# Design review: a helical minibinder against a Brachybacterium DUF4232 domain-containing protein

Target: MKELSFDETAPVADELVVEVVAVDSVTAGRDIPGEVRGPAVKVQIQVENVGDRPVDTSGASVNLTYGDDDRIPAPAVVDDTSAVLPFSLEPGDTAVATYTFSVPLDYAGNVRIMVDVLAEEPDVVFTGPRP

Starting binder: MREQRREIIRIALQFNQEALLEYEELYKKFKEENDDDDDDDYEKEDKKYKHAIEFFKKLIRGNEYKLKQ

The 69-residue binder laid two helices across the target's strands and loops. Helix 1 met a nonpolar patch at target Pro73 and Met114, while helix 2 ran from target Ile32 past Val78 and Val84 to Asp116. All structures, and every gain, loss or preservation of binding, were computed rather than measured. Each step modified the baseline, meaning the best design up to that point.

## Step 1

In the I8M + A12T + L26Q + Y49F variant, predicted recognition of the target was poorer. On helix 1, Met8 kept target Pro73 and Met114 but lost Thr65 and Arg71, suggesting that branched isoleucine fitted better. Binder Thr12 only grazed the surface, and Gln26 reached target Ile32 and Pro33 while Phe49 let go of Ile32.

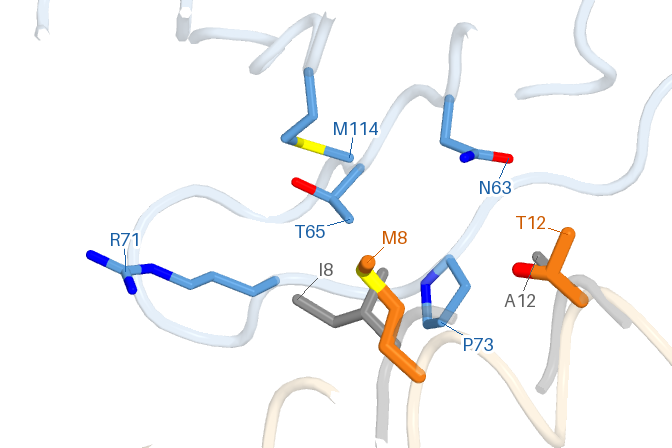
I8M and A12T near target Asn63, Pro73 and Met114, with old side chains gray, new ones orange and target residues blue. Dashes in these pictures mark polar contacts in a single prediction; some don't hold up in repeat predictions, and the text doesn't count them.

## Step 2

The predicted consequence of E22K + Y23W + F56I + G62E was weakened binding. Reversing the charge at binder position 22 removed a salt bridge to target Arg30. Binder Trp23 traded target Arg30 and Val78 for Ile32, and the smaller Ile56 kept Val78 but lost Ala76 and Val77. Glu62's new contact with target Ser61 apparently did not compensate.

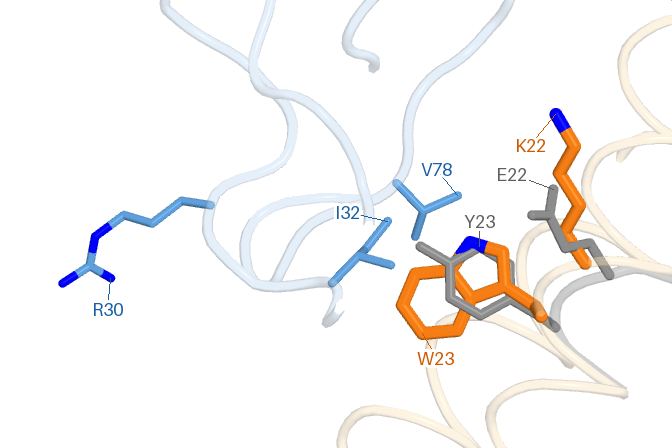
Y23W and E22K near target Arg30, Ile32 and Val78.

## Step 3

In the baseline, F15Y + L59K + R61E + Y65F seemed unfavorable to predicted binding. The contacts offered little explanation: binder Tyr15 kept its partners, Phe65 gained packing, and Glu61 lost only glancing contacts. Binder Lys59 hydrogen-bonded to the target's Val62 backbone, although putting a charge in leucine's place against target Tyr99 may have been costly.

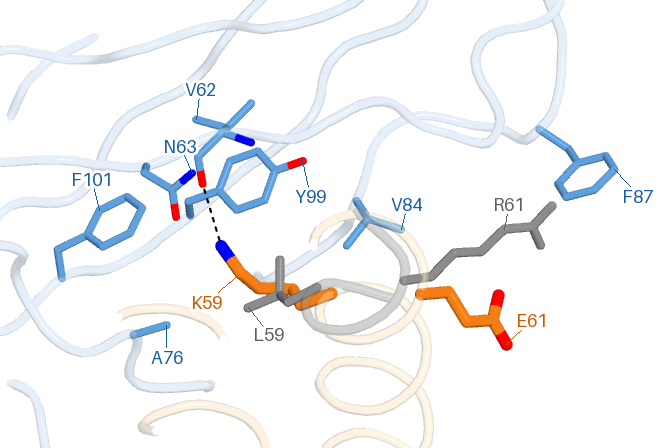
L59K and R61E near target Val62, Phe87 and Tyr99.

## Step 4

Applied to the baseline, E7R + F55Y favored binding in the prediction. Binder Glu7 had lacked a steady partner, whereas the longer Arg7 hydrogen-bonded to the target's Arg71 backbone. On helix 2, Tyr55 lost target Tyr99 but kept a ring against Val78, Ser82, Ala83 and Val84. Neither swap could be credited alone, and both were carried forward.

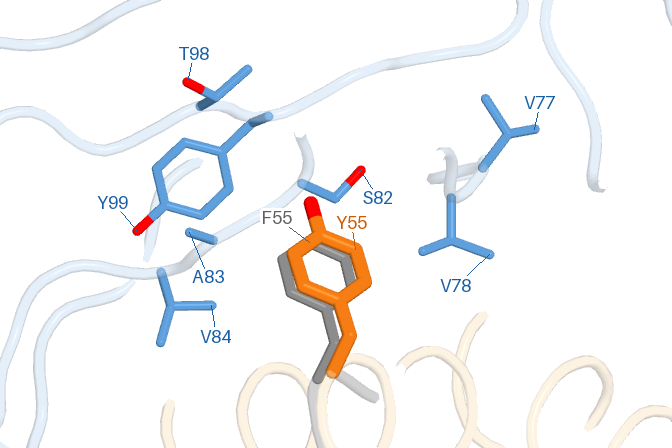
F55Y among target Val78, Ser82, Ala83 and Val84.

## Step 5

After F15D + Y55K, the binder was expected to bind far more loosely. Binder Asp15 gained a salt bridge to target Arg30 but left Pro73 and Ala74. Lys55 reached the target's Thr98 backbone while abandoning Val78, Ala83 and Val84. The new polar contacts appeared to be poor substitutes for aromatic packing.

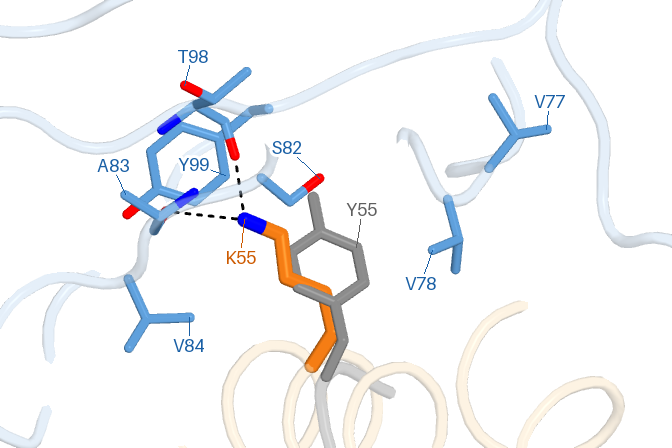
Y55K near target Val78, Ser82, Val84 and Thr98.

## Step 6

Predicted binding after K58R + Q69N was on par with the baseline, which stayed in place. Binder Arg58 preserved lysine's charge and its packing on target Val84 and Phe87, adding a hydrogen bond to the Leu85 backbone. At the binder's tip, the shorter Asn69 drew back from target Ala119.

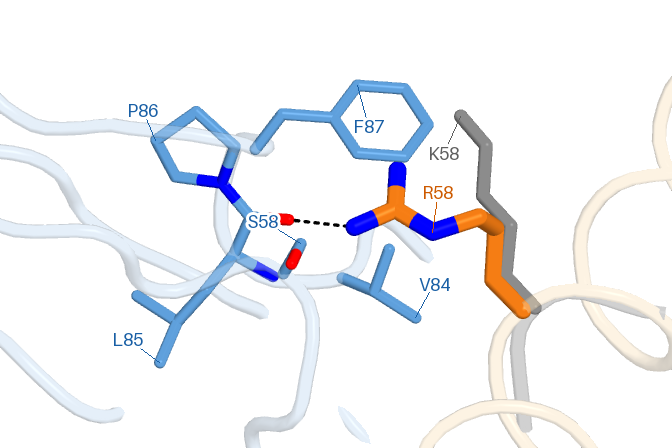
K58R beside target Val84, Leu85 and Phe87.

## Step 7

In the Y55Q + G62F variant, modelled recognition was much poorer. Binder Gln55 hydrogen-bonded to the target's Val84 backbone but lost packing on Ala83 and Val84. Binder Phe62 spread over target Ser58 through Ser61, Val84 and Phe87, yet nearby His51 lost its packing. Ring loss at 55, crowding at 62, or both could have been responsible.

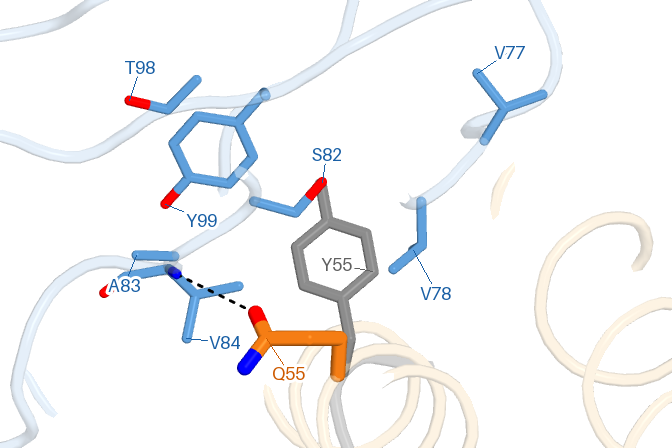
Y55Q near target Val78, Ser82 and Val84.

## Step 8

F15A + K48E was predicted to preserve binding, and the baseline stood. Binder Ala15 gave up the ring's contacts with target Pro73 through Pro75. Glu48 exchanged a salt bridge to target Asp31 for contacts with Arg30 and Ile32, despite approaching like-charged Asp80. Either Phe15 was dispensable or gains around target Ile32 through Glu35 masked its loss.

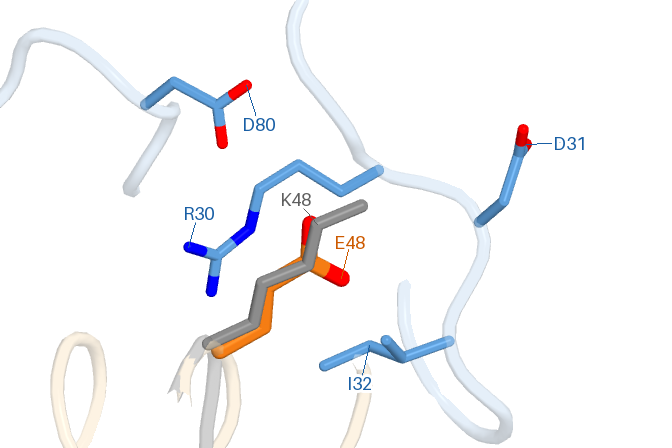
K48E among target Arg30, Asp31, Ile32 and Asp80.

## Step 9

F15H + E45I + Y49F + Y65K seemed inconsequential for predicted binding and was not retained. Binder His15 held only target Pro75, while Ile45 gained Pro33 and Phe49 stayed on Ile32. Binder Lys65 lost target Ala119 and hydrogen-bonded to Ser58, as Arg61's bonds to that serine disappeared. Gains and losses may have cancelled.

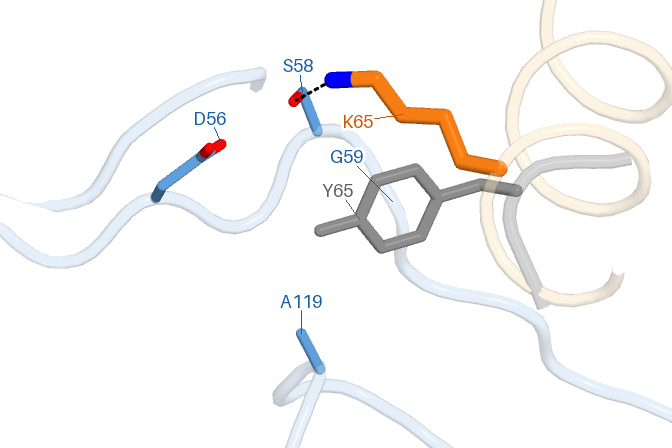
Y65K near target Ser58, Gly59 and Ala119.

## Step 10

Applied to the baseline, I8M + F15Y + H51L + Y55Q strongly disfavored computed binding. The pose shifted, and binder Tyr15 slid toward target Ala76. Met8 kept only target Pro73, Leu51 lost histidine's hold on Asp80 and Ser82, and Gln55 lost Ser82 and Ala83. Both helices appeared to have loosened together.

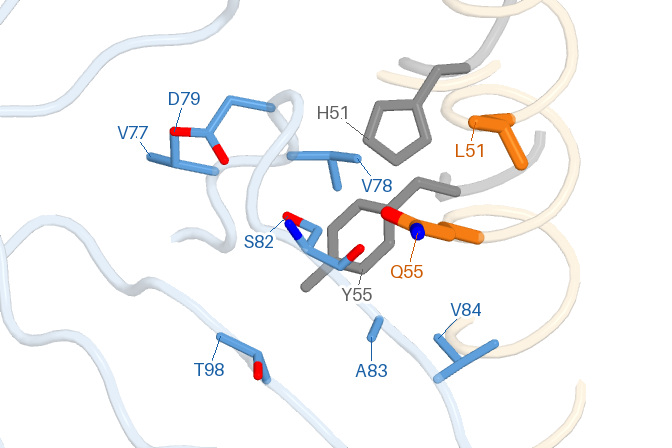
Y55Q and H51L near target Val78, Ser82 and Val84.

## Step 11

After L26R + E45I + Y49F + R61Y, the binder was predicted to bind tighter, and all four swaps joined the baseline. Unlike leucine, binder Arg26 engaged the target, through a salt bridge to Glu35 and a hydrogen bond to the Pro33 backbone. Nonpolar Ile45 and Phe49 both covered target Ile32 and Pro33. Binder Tyr61 still rested on target Ser58, without arginine's hydrogen bonds. The 45/49 pair had brought no net gain in step 9, so context probably mattered.

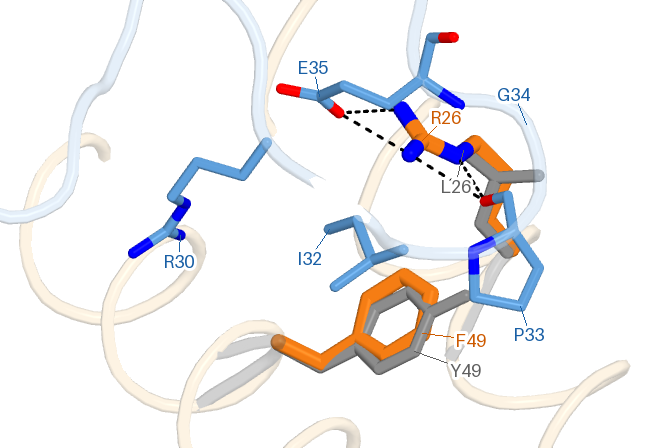
L26R and Y49F along target Ile32 through Glu35.

## Step 12

Predicted binding after R5I + A52P was far worse than the baseline's, and no reliable pose emerged. Isoleucine could not reproduce binder Arg5's salt bridge to target Asp116. Proline, which lacks a backbone NH, may also have disrupted helix 2.

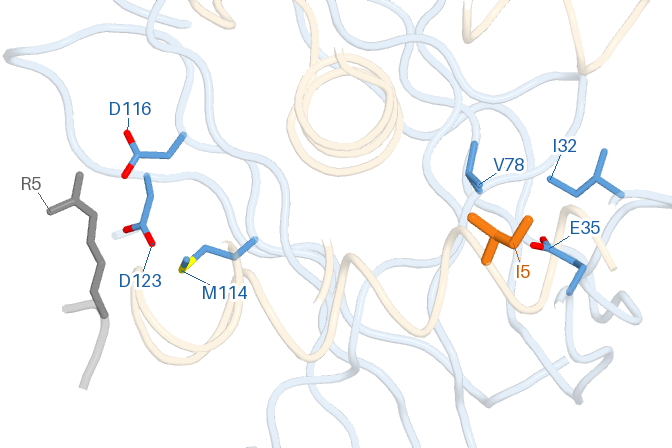
R5I laid onto the baseline's pose, near target Met114, Asp116 and Asp123.

## Step 13

In the A52L + Y65W variant, computed recognition was poorer. Both larger side chains added contacts: binder Leu52 with target Arg30 and Val78, and Trp65 with Ala119. However, binder Tyr23 lost target Val78 and Arg26 lost Gly34, suggesting that the extra bulk displaced neighbors.

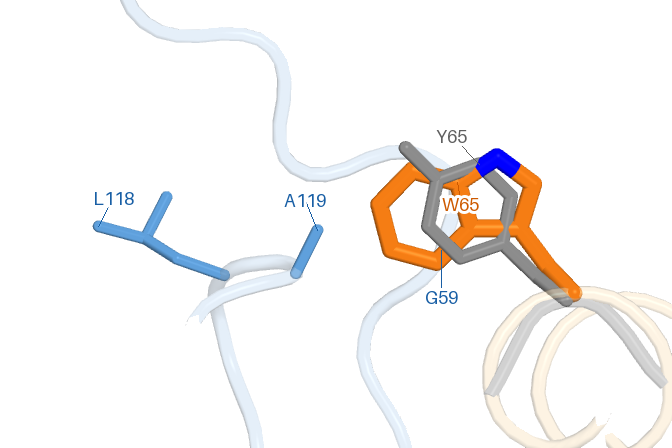
Y65W near target Gly59, Leu118 and Ala119.

## Step 14

The modelled consequence of A52E + Y61Q was weakened binding. Binder Glu52 packed against target Arg30 and Val78, forming a salt bridge with the arginine, while Gln61 moved from target Ser58 to Phe87. Binder Tyr23 again lost target Val78, hinting that position 52 had little room regardless of chemistry.

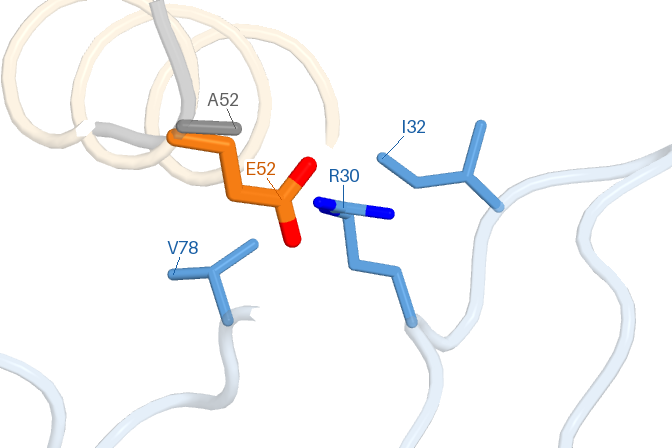
A52E among target Arg30, Ile32 and Val78.

## Step 15

R5E + I8S + I45F + G62Q appeared unfavorable to predicted binding. Binder Glu5 lost the salt bridge to target Asp116 and approached like-charged Asp123, while small, polar Ser8 left the Pro73 and Met114 patch. These losses probably outweighed Phe45's added contact with target Asp31 and Gln62's hydrogen bonds to the target's Ala60 and Leu85 backbones.

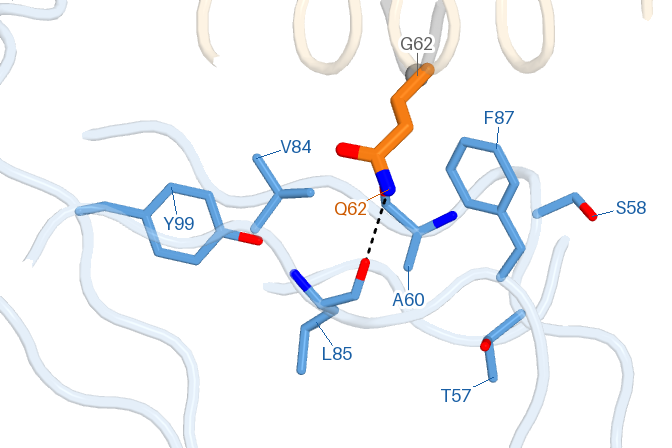
G62Q near target Ala60, Val84, Leu85 and Phe87.

## Step 16

Applied to the baseline, R26L + K66M was predicted to be binding-neutral and was not adopted. Binder Leu26 kept only target Gly34, while Met66 replaced lysine's salt bridge and hydrogen bonds with packing on target Asp116, Val117 and Ala119. Neither positive charge seemed essential.

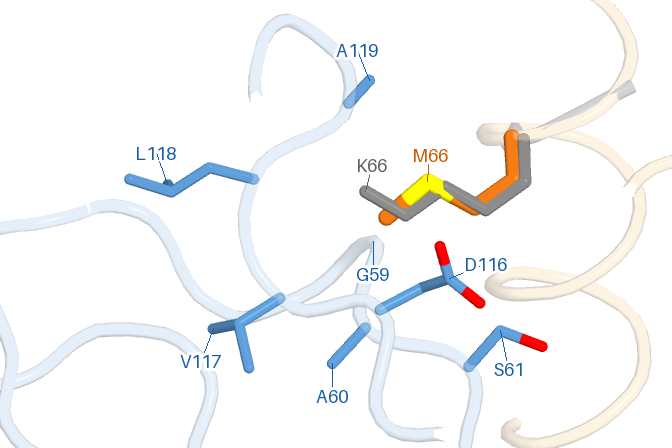
K66M beside target Asp116, Val117 and Ala119.

## Step 17

After Y23F + R26W, the binder was expected to bind far more loosely, and its placement became uncertain. The swaps removed both binder Tyr23's hydroxyl and Arg26's charge, each of which had engaged target Glu35. Since Leu26 had been tolerated, the missing hydroxyl or tryptophan's bulk was the likelier cause.

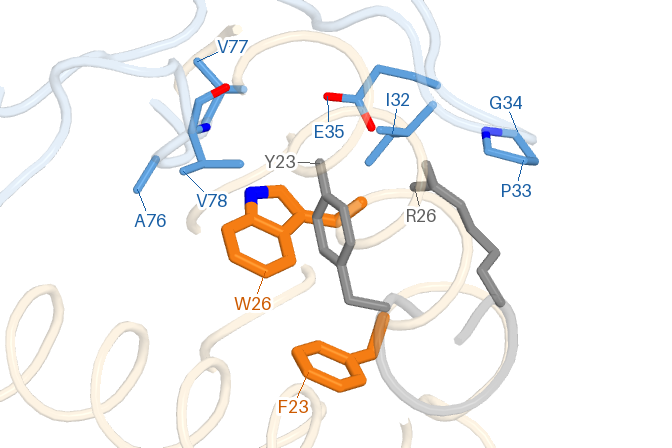
R26W and Y23F laid onto the baseline's pose, near target Pro33, Glu35 and Val78.

## The best design and what the target wants

The best design came from step 11 and carried E7R + F55Y + L26R + E45I + Y49F + R61Y. Its interface was confidently modelled, and it was predicted to bind better than the starting binder.

Final binder: MREQRRRIIRIALQFNQEALLEYEERYKKFKEENDDDDDDDYEKIDKKFKHAIEYFKKLIYGNEYKLKQ

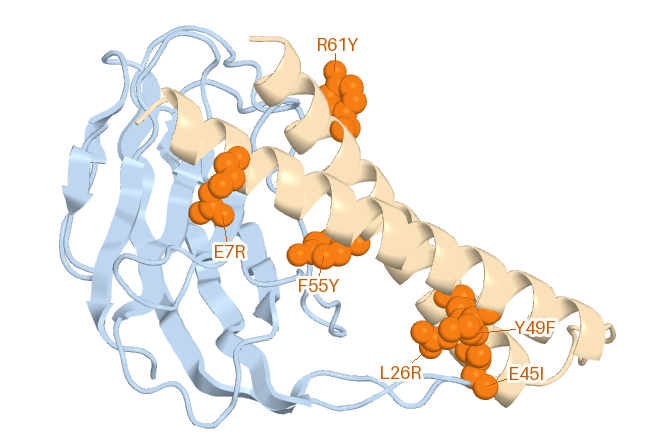
The final complex, with the target pale blue, the binder pale orange and side chains that differ from the start as orange spheres.

Because swaps came in groups, each positional preference was an inference. The predictions favored an aromatic core on binder helix 2, with Tyr55 and Phe56 covering target Ala76 through Val78 and Ser82 through Val84, flanked by His51 and nonpolar Leu59. On helix 1, they favored branched Ile8 against target Pro73 and Met114, Arg5 beside Asp116, and Arg7 reaching the Arg71 backbone. At the target's Ile32 through Glu35 loop, they favored nonpolar binder residues at 45 and 49, with Tyr23 and Arg26 facing the glutamate.

Binder positions 15, 26, 48, 58 and 66 accepted some substitutions without a net predicted loss. The predictions argued against lysine or glutamine at 55, replacing Ile8 or Tyr23, putting an acid at 5, and enlarging Ala52 or Gly62, even when the larger side chain made more contacts.